Antibody Fv variants against a YozE SAM-like domain-containing protein

The target is the YozE SAM-like domain-containing protein from Eubacterium.

Target sequence: MGEKVLFKEWLCARYSGDASYFGDLAKDVAEDKGFPDDGSADDFISYIESQGASEEALKVMSDAYALFMKGDN

Starting Fv, numbered sequentially along each chain (H: heavy, L: light; target residues take no prefix): VH: QVQLVQSGAEVKKPGASVKVSCKGSGYTFDFHYIHWVRQAPGQRLEWIGEIDPGLSTTKYNQKFKGRVTLTVDISASTAYMELSSLRSEDTAVYYCARNGFIRTYVLSIWGQGTLVTVSS VL: DVVMTQSPLSLPVTPGEPASISCRSSQSLVNKHGVSWLNWYLQKPGQSPQLLIYGVSNRASGVPDRFSGSGSGTDFTLKISRVEAEDVGVYYCMQNLQSPLTFGQGTKVEIK

A model of the two together, with the target as the first chain:
Amino acid sequence: MGEKVLFKEWLCARYSGDASYFGDLAKDVAEDKGFPDDGSADDFISYIESQGASEEALKVMSDAYALFMKGDN
Amino acid sequence: QVQLVQSGAEVKKPGASVKVSCKGSGYTFDFHYIHWVRQAPGQRLEWIGEIDPGLSTTKYNQKFKGRVTLTVDISASTAYMELSSLRSEDTAVYYCARNGFIRTYVLSIWGQGTLVTVSS
Amino acid sequence: DVVMTQSPLSLPVTPGEPASISCRSSQSLVNKHGVSWLNWYLQKPGQSPQLLIYGVSNRASGVPDRFSGSGSGTDFTLKISRVEAEDVGVYYCMQNLQSPLTFGQGTKVEIK
């Protein structure tokens, strides 16, 4: 199918069971009712920054989004 | 399963030091701050400080600065709180707590607590 | 330090009835993004504190929807729409806007 895969859905489906930084991020995102359903990298980074994310967490979000953009989405 | 498991109860004399351990499991230890909070009998919860294990940076409640040292051993997924020059008013249950990945100052997971008794 | 003041300090409740706990901060808890940084914790008898509500109104994972939080700035409220026996314990508000993190005195909820 040619339907768009959203970053949140991709991240949670691919990494929620993974023992990694992306796995930790995915678990928190899946439980966050306020997490944006769709957006740019800046939208997601701005959101978690507003929630008090550390510099390290901001970088992990940026890296995950970069991987999403390079993958088969 | 995310867990924080603390070391056992301690009995100390005034003037001694105590070192409480907090072992994390089920998550990436170096990416979540460890906060330390204590509760003296009948008193409110009191924040002691925090450590970012990845950067080894710390922040202390000024009330305890000079007497408390927070450290980590990342290879053992363990945080430590050392409190020196103990007084009877330091008798309390000491908790470690971890934040969520997105929210550094939301204490989402707590250890079981470590009773430290300082008796003269 | 930001002083957190709770009322009441003791709250005997009848099961099935609503309960309300007030928390007031000595200064505004609104950050630069307009988000208020106020959490609620429950410490059940003999247990560690557990996160109940973060960011004023967001329930933590596994927290029943009978718990709700509201407020802004310096005045905040935790409500339990229908108290159950397992809701007994001490409820603490906490501000996480500035260091040191500070807690209220606690509100002991018990069955009467």

All structures and binding outcomes are computed predictions, not measurements.

The first candidate combines T to Q at position H:28 with I to Q at position H:102. If tested, it should come out far behind the starting design, which remains the baseline. In that design, H:T28 hydrogen-bonds to D24, while H:I102 rests against D28, I48 and Q51 and makes backbone hydrogen bonds with D28 and A53. The candidate cannot be placed reliably on the target. A longer side chain at H:28 or a polar one at H:102 could be responsible.

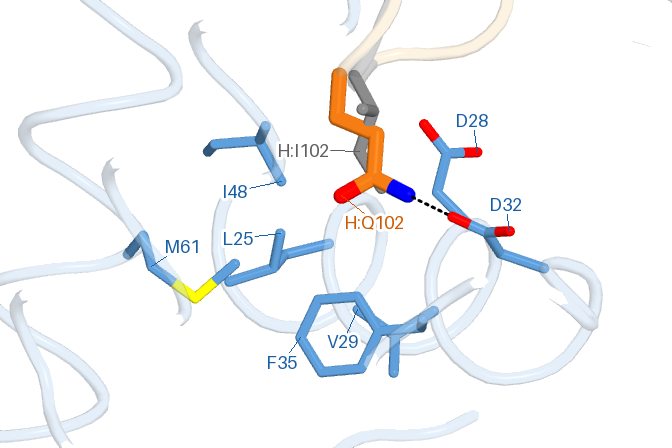
I to Q at position H:102, with the old side chain gray, the new one orange, and target residues including L25, D28 and I48 blue. Each close-up shows one of several predicted models, with close polar atoms joined by dashes; the description keeps to bonds found in a majority of the models.

I to V at position H:102 is next paired with Y to R at framework position L:54. Relative to the baseline, the pair makes the Fv a poorer predicted binder. Valine offers less surface to D28 and I48 than isoleucine, and L:Y54 originally only grazes D32. Lost packing is plausible, but there is no dependable model of the complex to show it.

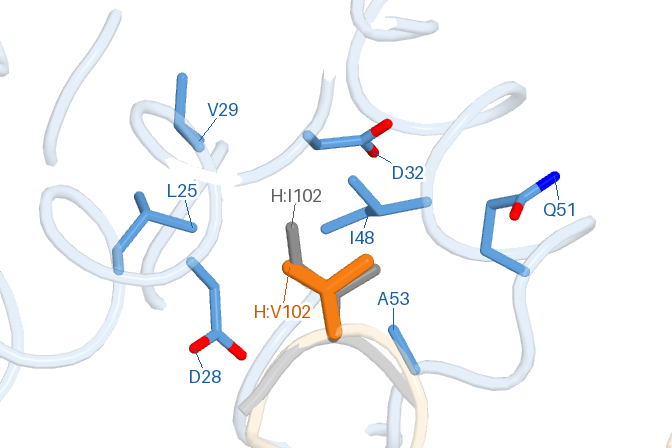
I to V at position H:102, near D28, I48 and Q51.

The Fv with T to M at position H:104, in CDR-H3, is predicted to be a hit comparable to the baseline. Methionine keeps the main-chain bond with G52 but trades the hydroxyl's bonds to the G52 and S54 backbone for packing on S54. L:W37 also loses contact with Q51. The new packing may offset these losses, and the mutation is not kept.

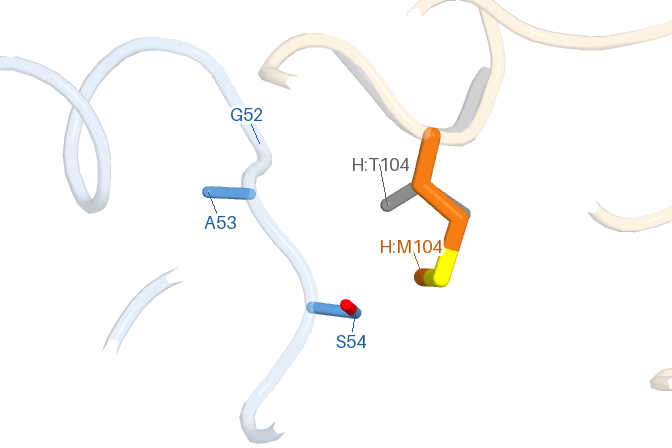
T to M at position H:104, beside G52, A53 and S54.

The candidate with L to Y at position H:55 and R to S at position H:103 is classed as affinity-preserving in the prediction. Serine gives up arginine's salt bridge with D32 and hydrogen bonds to Y47 and Q51. In CDR-H2, however, tyrosine hydrogen-bonds to E56, which leucine hardly reaches, and H:D52 no longer sits near that like charge. Gains and losses appear to cancel, and the baseline stands.

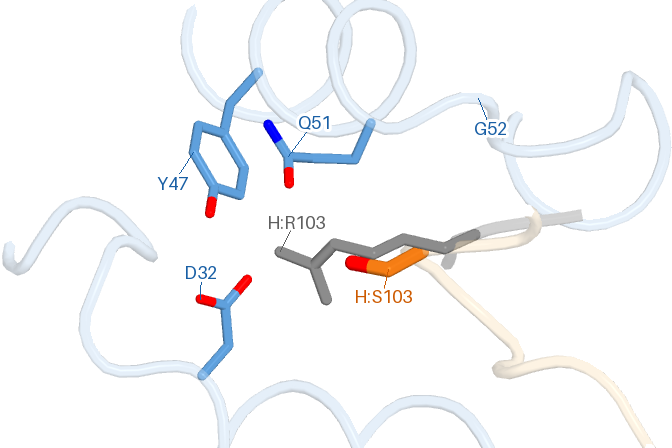
R to S at position H:103, near D32, Y47 and Q51.

Per the model, F to M at position H:101 with R to G at position H:103 probably impairs recognition of the target. In the baseline, H:F101 lies across D24, L25, D28, A57 and V60, all in helices. Flexible methionine may cover this patch less well, and glycine cannot replace arginine's polar bonds. No trustworthy binding mode emerges, and neither mutation can be singled out.

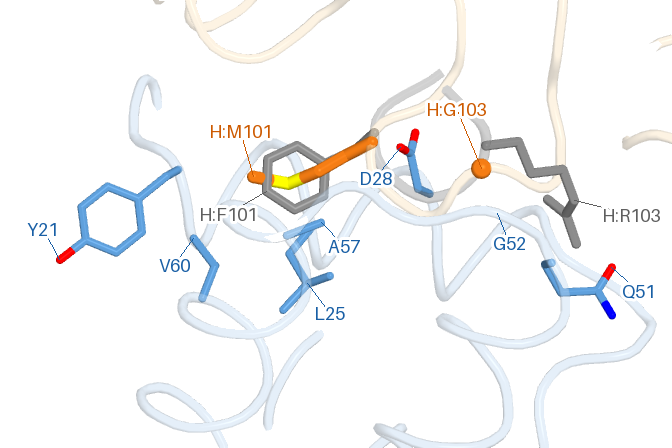
F to M at position H:101 and R to G at position H:103, near L25, D28 and Q51.

Carrying F to M at position H:101 and R to I at position H:103, the Fv is expected to be a far weaker binder than the baseline. Its placement is again uncertain. Only H:103 differs from the previous candidate, which suggests that a branched hydrocarbon suits the polar groups of D32, Y47 and Q51 even less than glycine does.

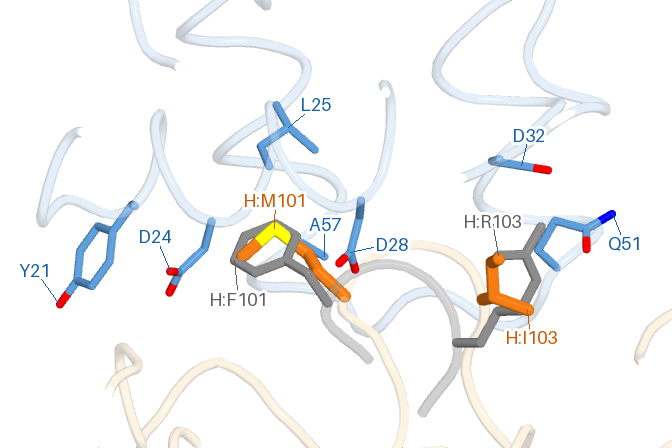
F to M at position H:101 and R to I at position H:103, near L25, D28 and D32.

If F to S at position H:31 and F to Y at position H:101 are tested together, they should come out level with the baseline. In CDR-H1, serine keeps the Y21 contact, drops E56, A57 and V60, and hydrogen-bonds to D24, which loses its bond to the H:T28 backbone. Tyrosine retains the contacts of H:F101 except V60, so either ring seems to serve. Neither mutation is carried forward.

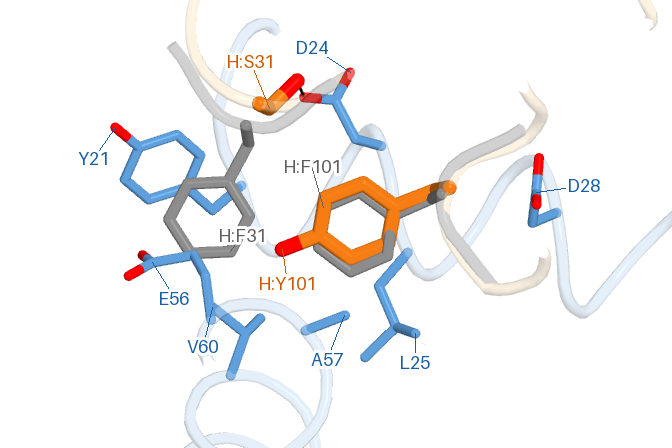
F to Y at position H:101 and F to S at position H:31, near Y21, D24 and A57.

Combining L to Y at position H:55 with R to G at position H:103 gives a far poorer predicted binder than the baseline. The model finds no convincing arrangement of the complex. The same tyrosine is tolerated alongside serine at H:103, so losing the D32 salt bridge is not a sufficient explanation. Glycine may leave CDR-H3 too flexible.

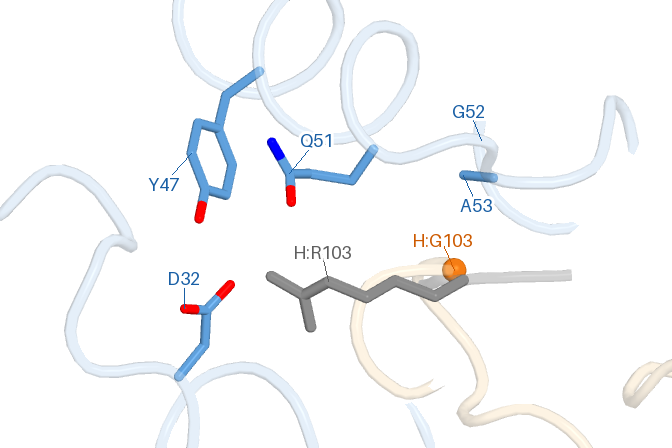
R to G at position H:103, near D32, Y47 and Q51.

The Fv with H to Y at position L:33 and W to M at position L:37, both in CDR-L1, is a stronger predicted hit than the baseline. Histidine contacts only S50, whereas the longer tyrosine also packs against E49 and hydrogen-bonds to it. Methionine surrenders most of tryptophan's contact with Q51 and G52. The reach to E49 may outweigh that loss, although the mutations are not tested apart. Both enter the baseline.

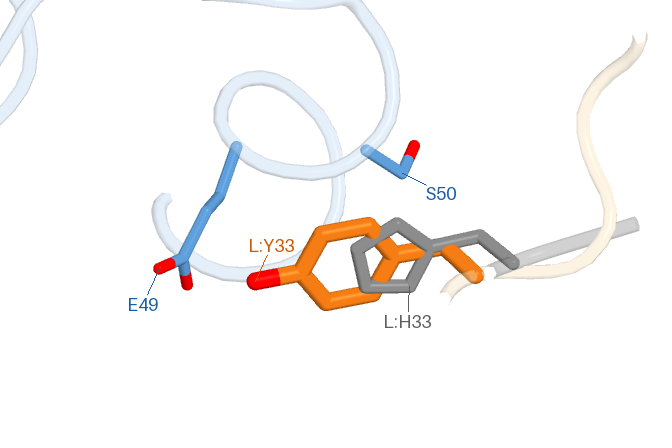
H to Y at position L:33, beside E49 and S50.

S to K at position L:61, in CDR-L2, is computed to be affinity-preserving. Serine scarcely meets E31, while lysine lies against it and forms a salt bridge. Such a pair may gain little where water competes for both charges. The baseline keeps serine.

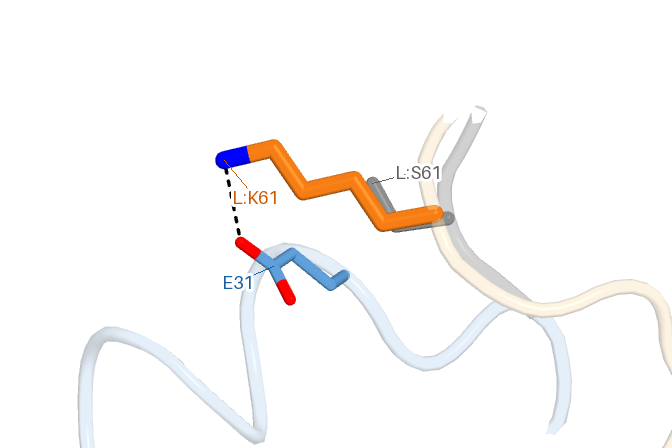
S to K at position L:61, beside E31.

According to the model, Y to K at position H:27 with H to N at position H:32 probably impairs recognition severely. In the baseline, H:Y27 only brushes D24 and H:H32 packs against it. The candidate has no reliable bound structure, and these modest contacts do not explain so large a drop. The rings may help to shape CDR-H1.

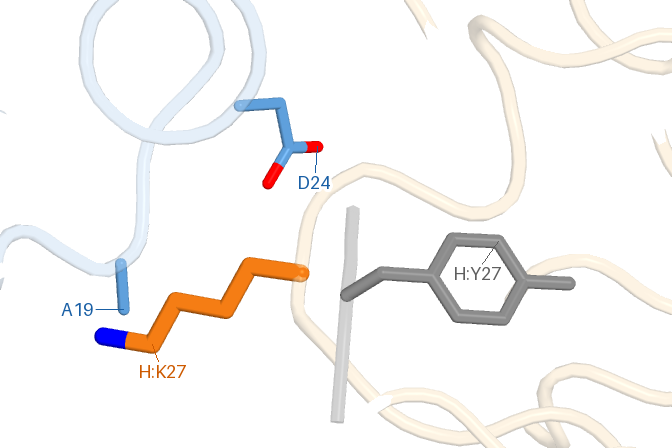
Y to K at position H:27, overlaid on the baseline pose near A19 and D24.

With F to G at position H:31, the Fv is predicted to bind more strongly than the baseline. The ring's packing against Y21, E56, A57 and V60 gives way to a faint touch on Y21, so contacts do not account for the gain. Removing bulk may let neighbouring residues settle more comfortably. H:G31 joins the baseline.

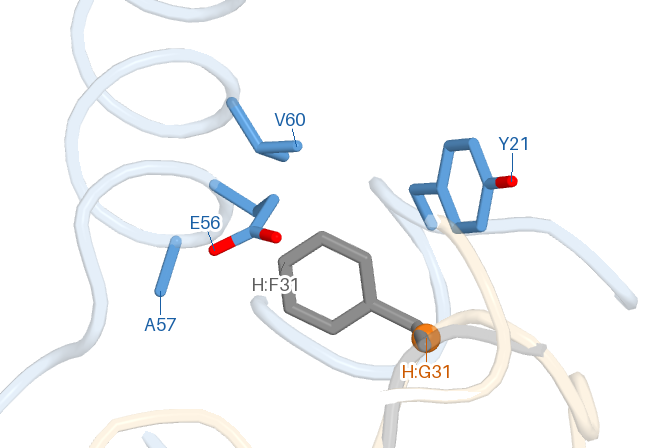
F to G at position H:31, near Y21, E56, A57 and V60.

If G to Q at position H:100 and I to Y at position H:102 are tested together, they should come out far ahead of the baseline. Glutamine, like glycine, makes only marginal contact with D28. Tyrosine keeps isoleucine's packing on D28 and I48 and its main-chain bond with A53, but loses the backbone bond to D28. It adds packing on L25, V29 and A53 and a hydrogen bond to D32. A ring tipped with a hydroxyl plausibly suits this hydrophobic patch edged by acids, although glutamine may also contribute. Both mutations are carried forward.

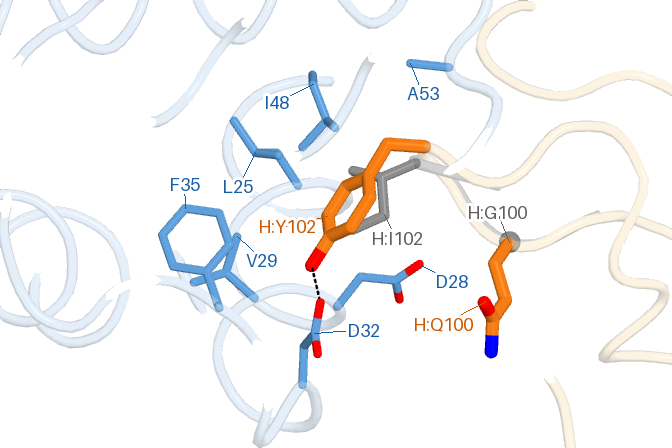
I to Y at position H:102 and G to Q at position H:100, near L25, D28, V29, D32 and I48.

Y to W at position H:33, in CDR-H1, leaves the Fv a binder equivalent to the baseline in the prediction. Either ring rests on S54, and the larger indole finds no additional partner. Tyrosine stays.

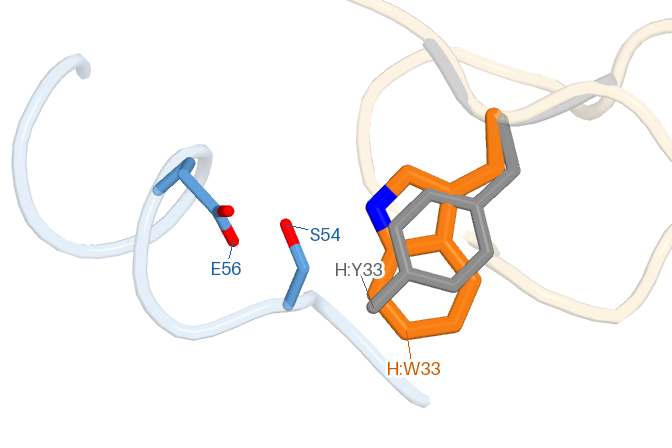
Y to W at position H:33, near S54 and E56.

The Fv with Y to L at position L:33 and V to L at position L:35 is a weaker predicted hit than the baseline. L:L33 still meets S50 but loses both the packing and the hydrogen bond with E49, while L:35 remains at the fringe of S50 and Q51. The lost E49 contact is a plausible cause, though not an isolated one. Neither mutation is kept.

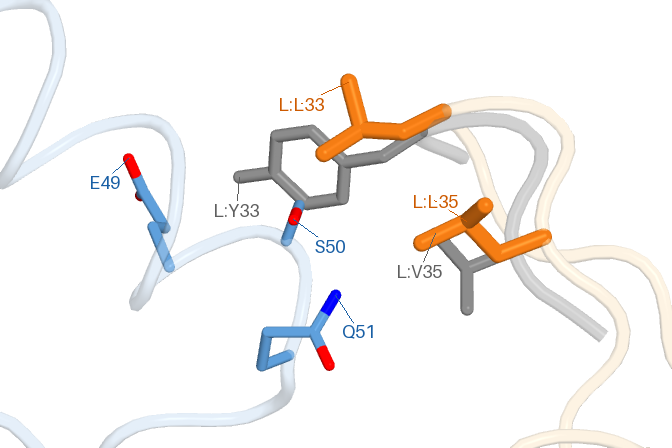
Y to L at position L:33 and V to L at position L:35, near E49, S50 and Q51.

The best design carries H:G31, H:Q100, H:Y102, L:Y33 and L:M37. It is predicted to bind far better than the start, with a confidently modelled interface.

Its sequence is: VH: QVQLVQSGAEVKKPGASVKVSCKGSGYTFDGHYIHWVRQAPGQRLEWIGEIDPGLSTTKYNQKFKGRVTLTVDISASTAYMELSSLRSEDTAVYYCARNQFYRTYVLSIWGQGTLVTVSS VL: DVVMTQSPLSLPVTPGEPASISCRSSQSLVNKYGVSMLNWYLQKPGQSPQLLIYGVSNRASGVPDRFSGSGSGTDFTLKISRVEAEDVGVYYCMQNLQSPLTFGQGTKVEIK

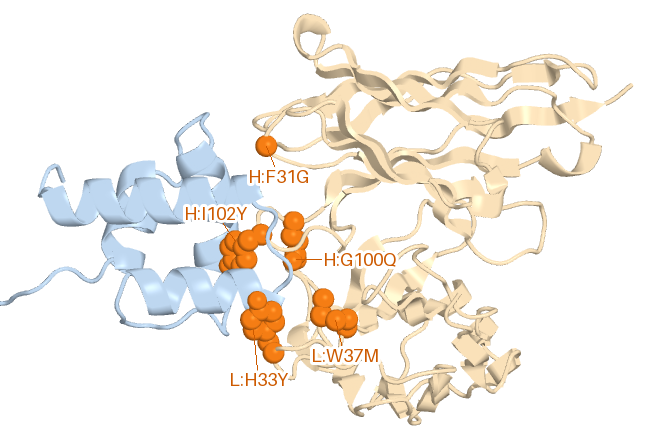
The final complex, with the target pale blue, the binder pale orange, and side chains that differ from the start as orange spheres.

The predictions favor an interface centred on CDR-H3. An aromatic ring at H:101 covers L25 and A57, and tyrosine at H:102, introduced with H:Q100, spans V29 and I48 to reach D32. Arginine at H:103 engages D32, Y47 and Q51, although serine is tolerated alongside H:Y55. H:104 holds G52 through its backbone and accepts threonine or methionine.

Around this core, the favored design keeps H:T28 and H:H32 against D24, has glycine at H:31, and reaches E49 with L:Y33, accompanied by L:M37. A larger ring at H:33 or a salt bridge from L:61 brings no predicted benefit. The choices to avoid, all seen only in paired mutations, are methionine at H:101, glutamine or valine at H:102, glycine or isoleucine at H:103, leucine at L:33, and the tested replacements of H:Y27, H:T28 and H:H32.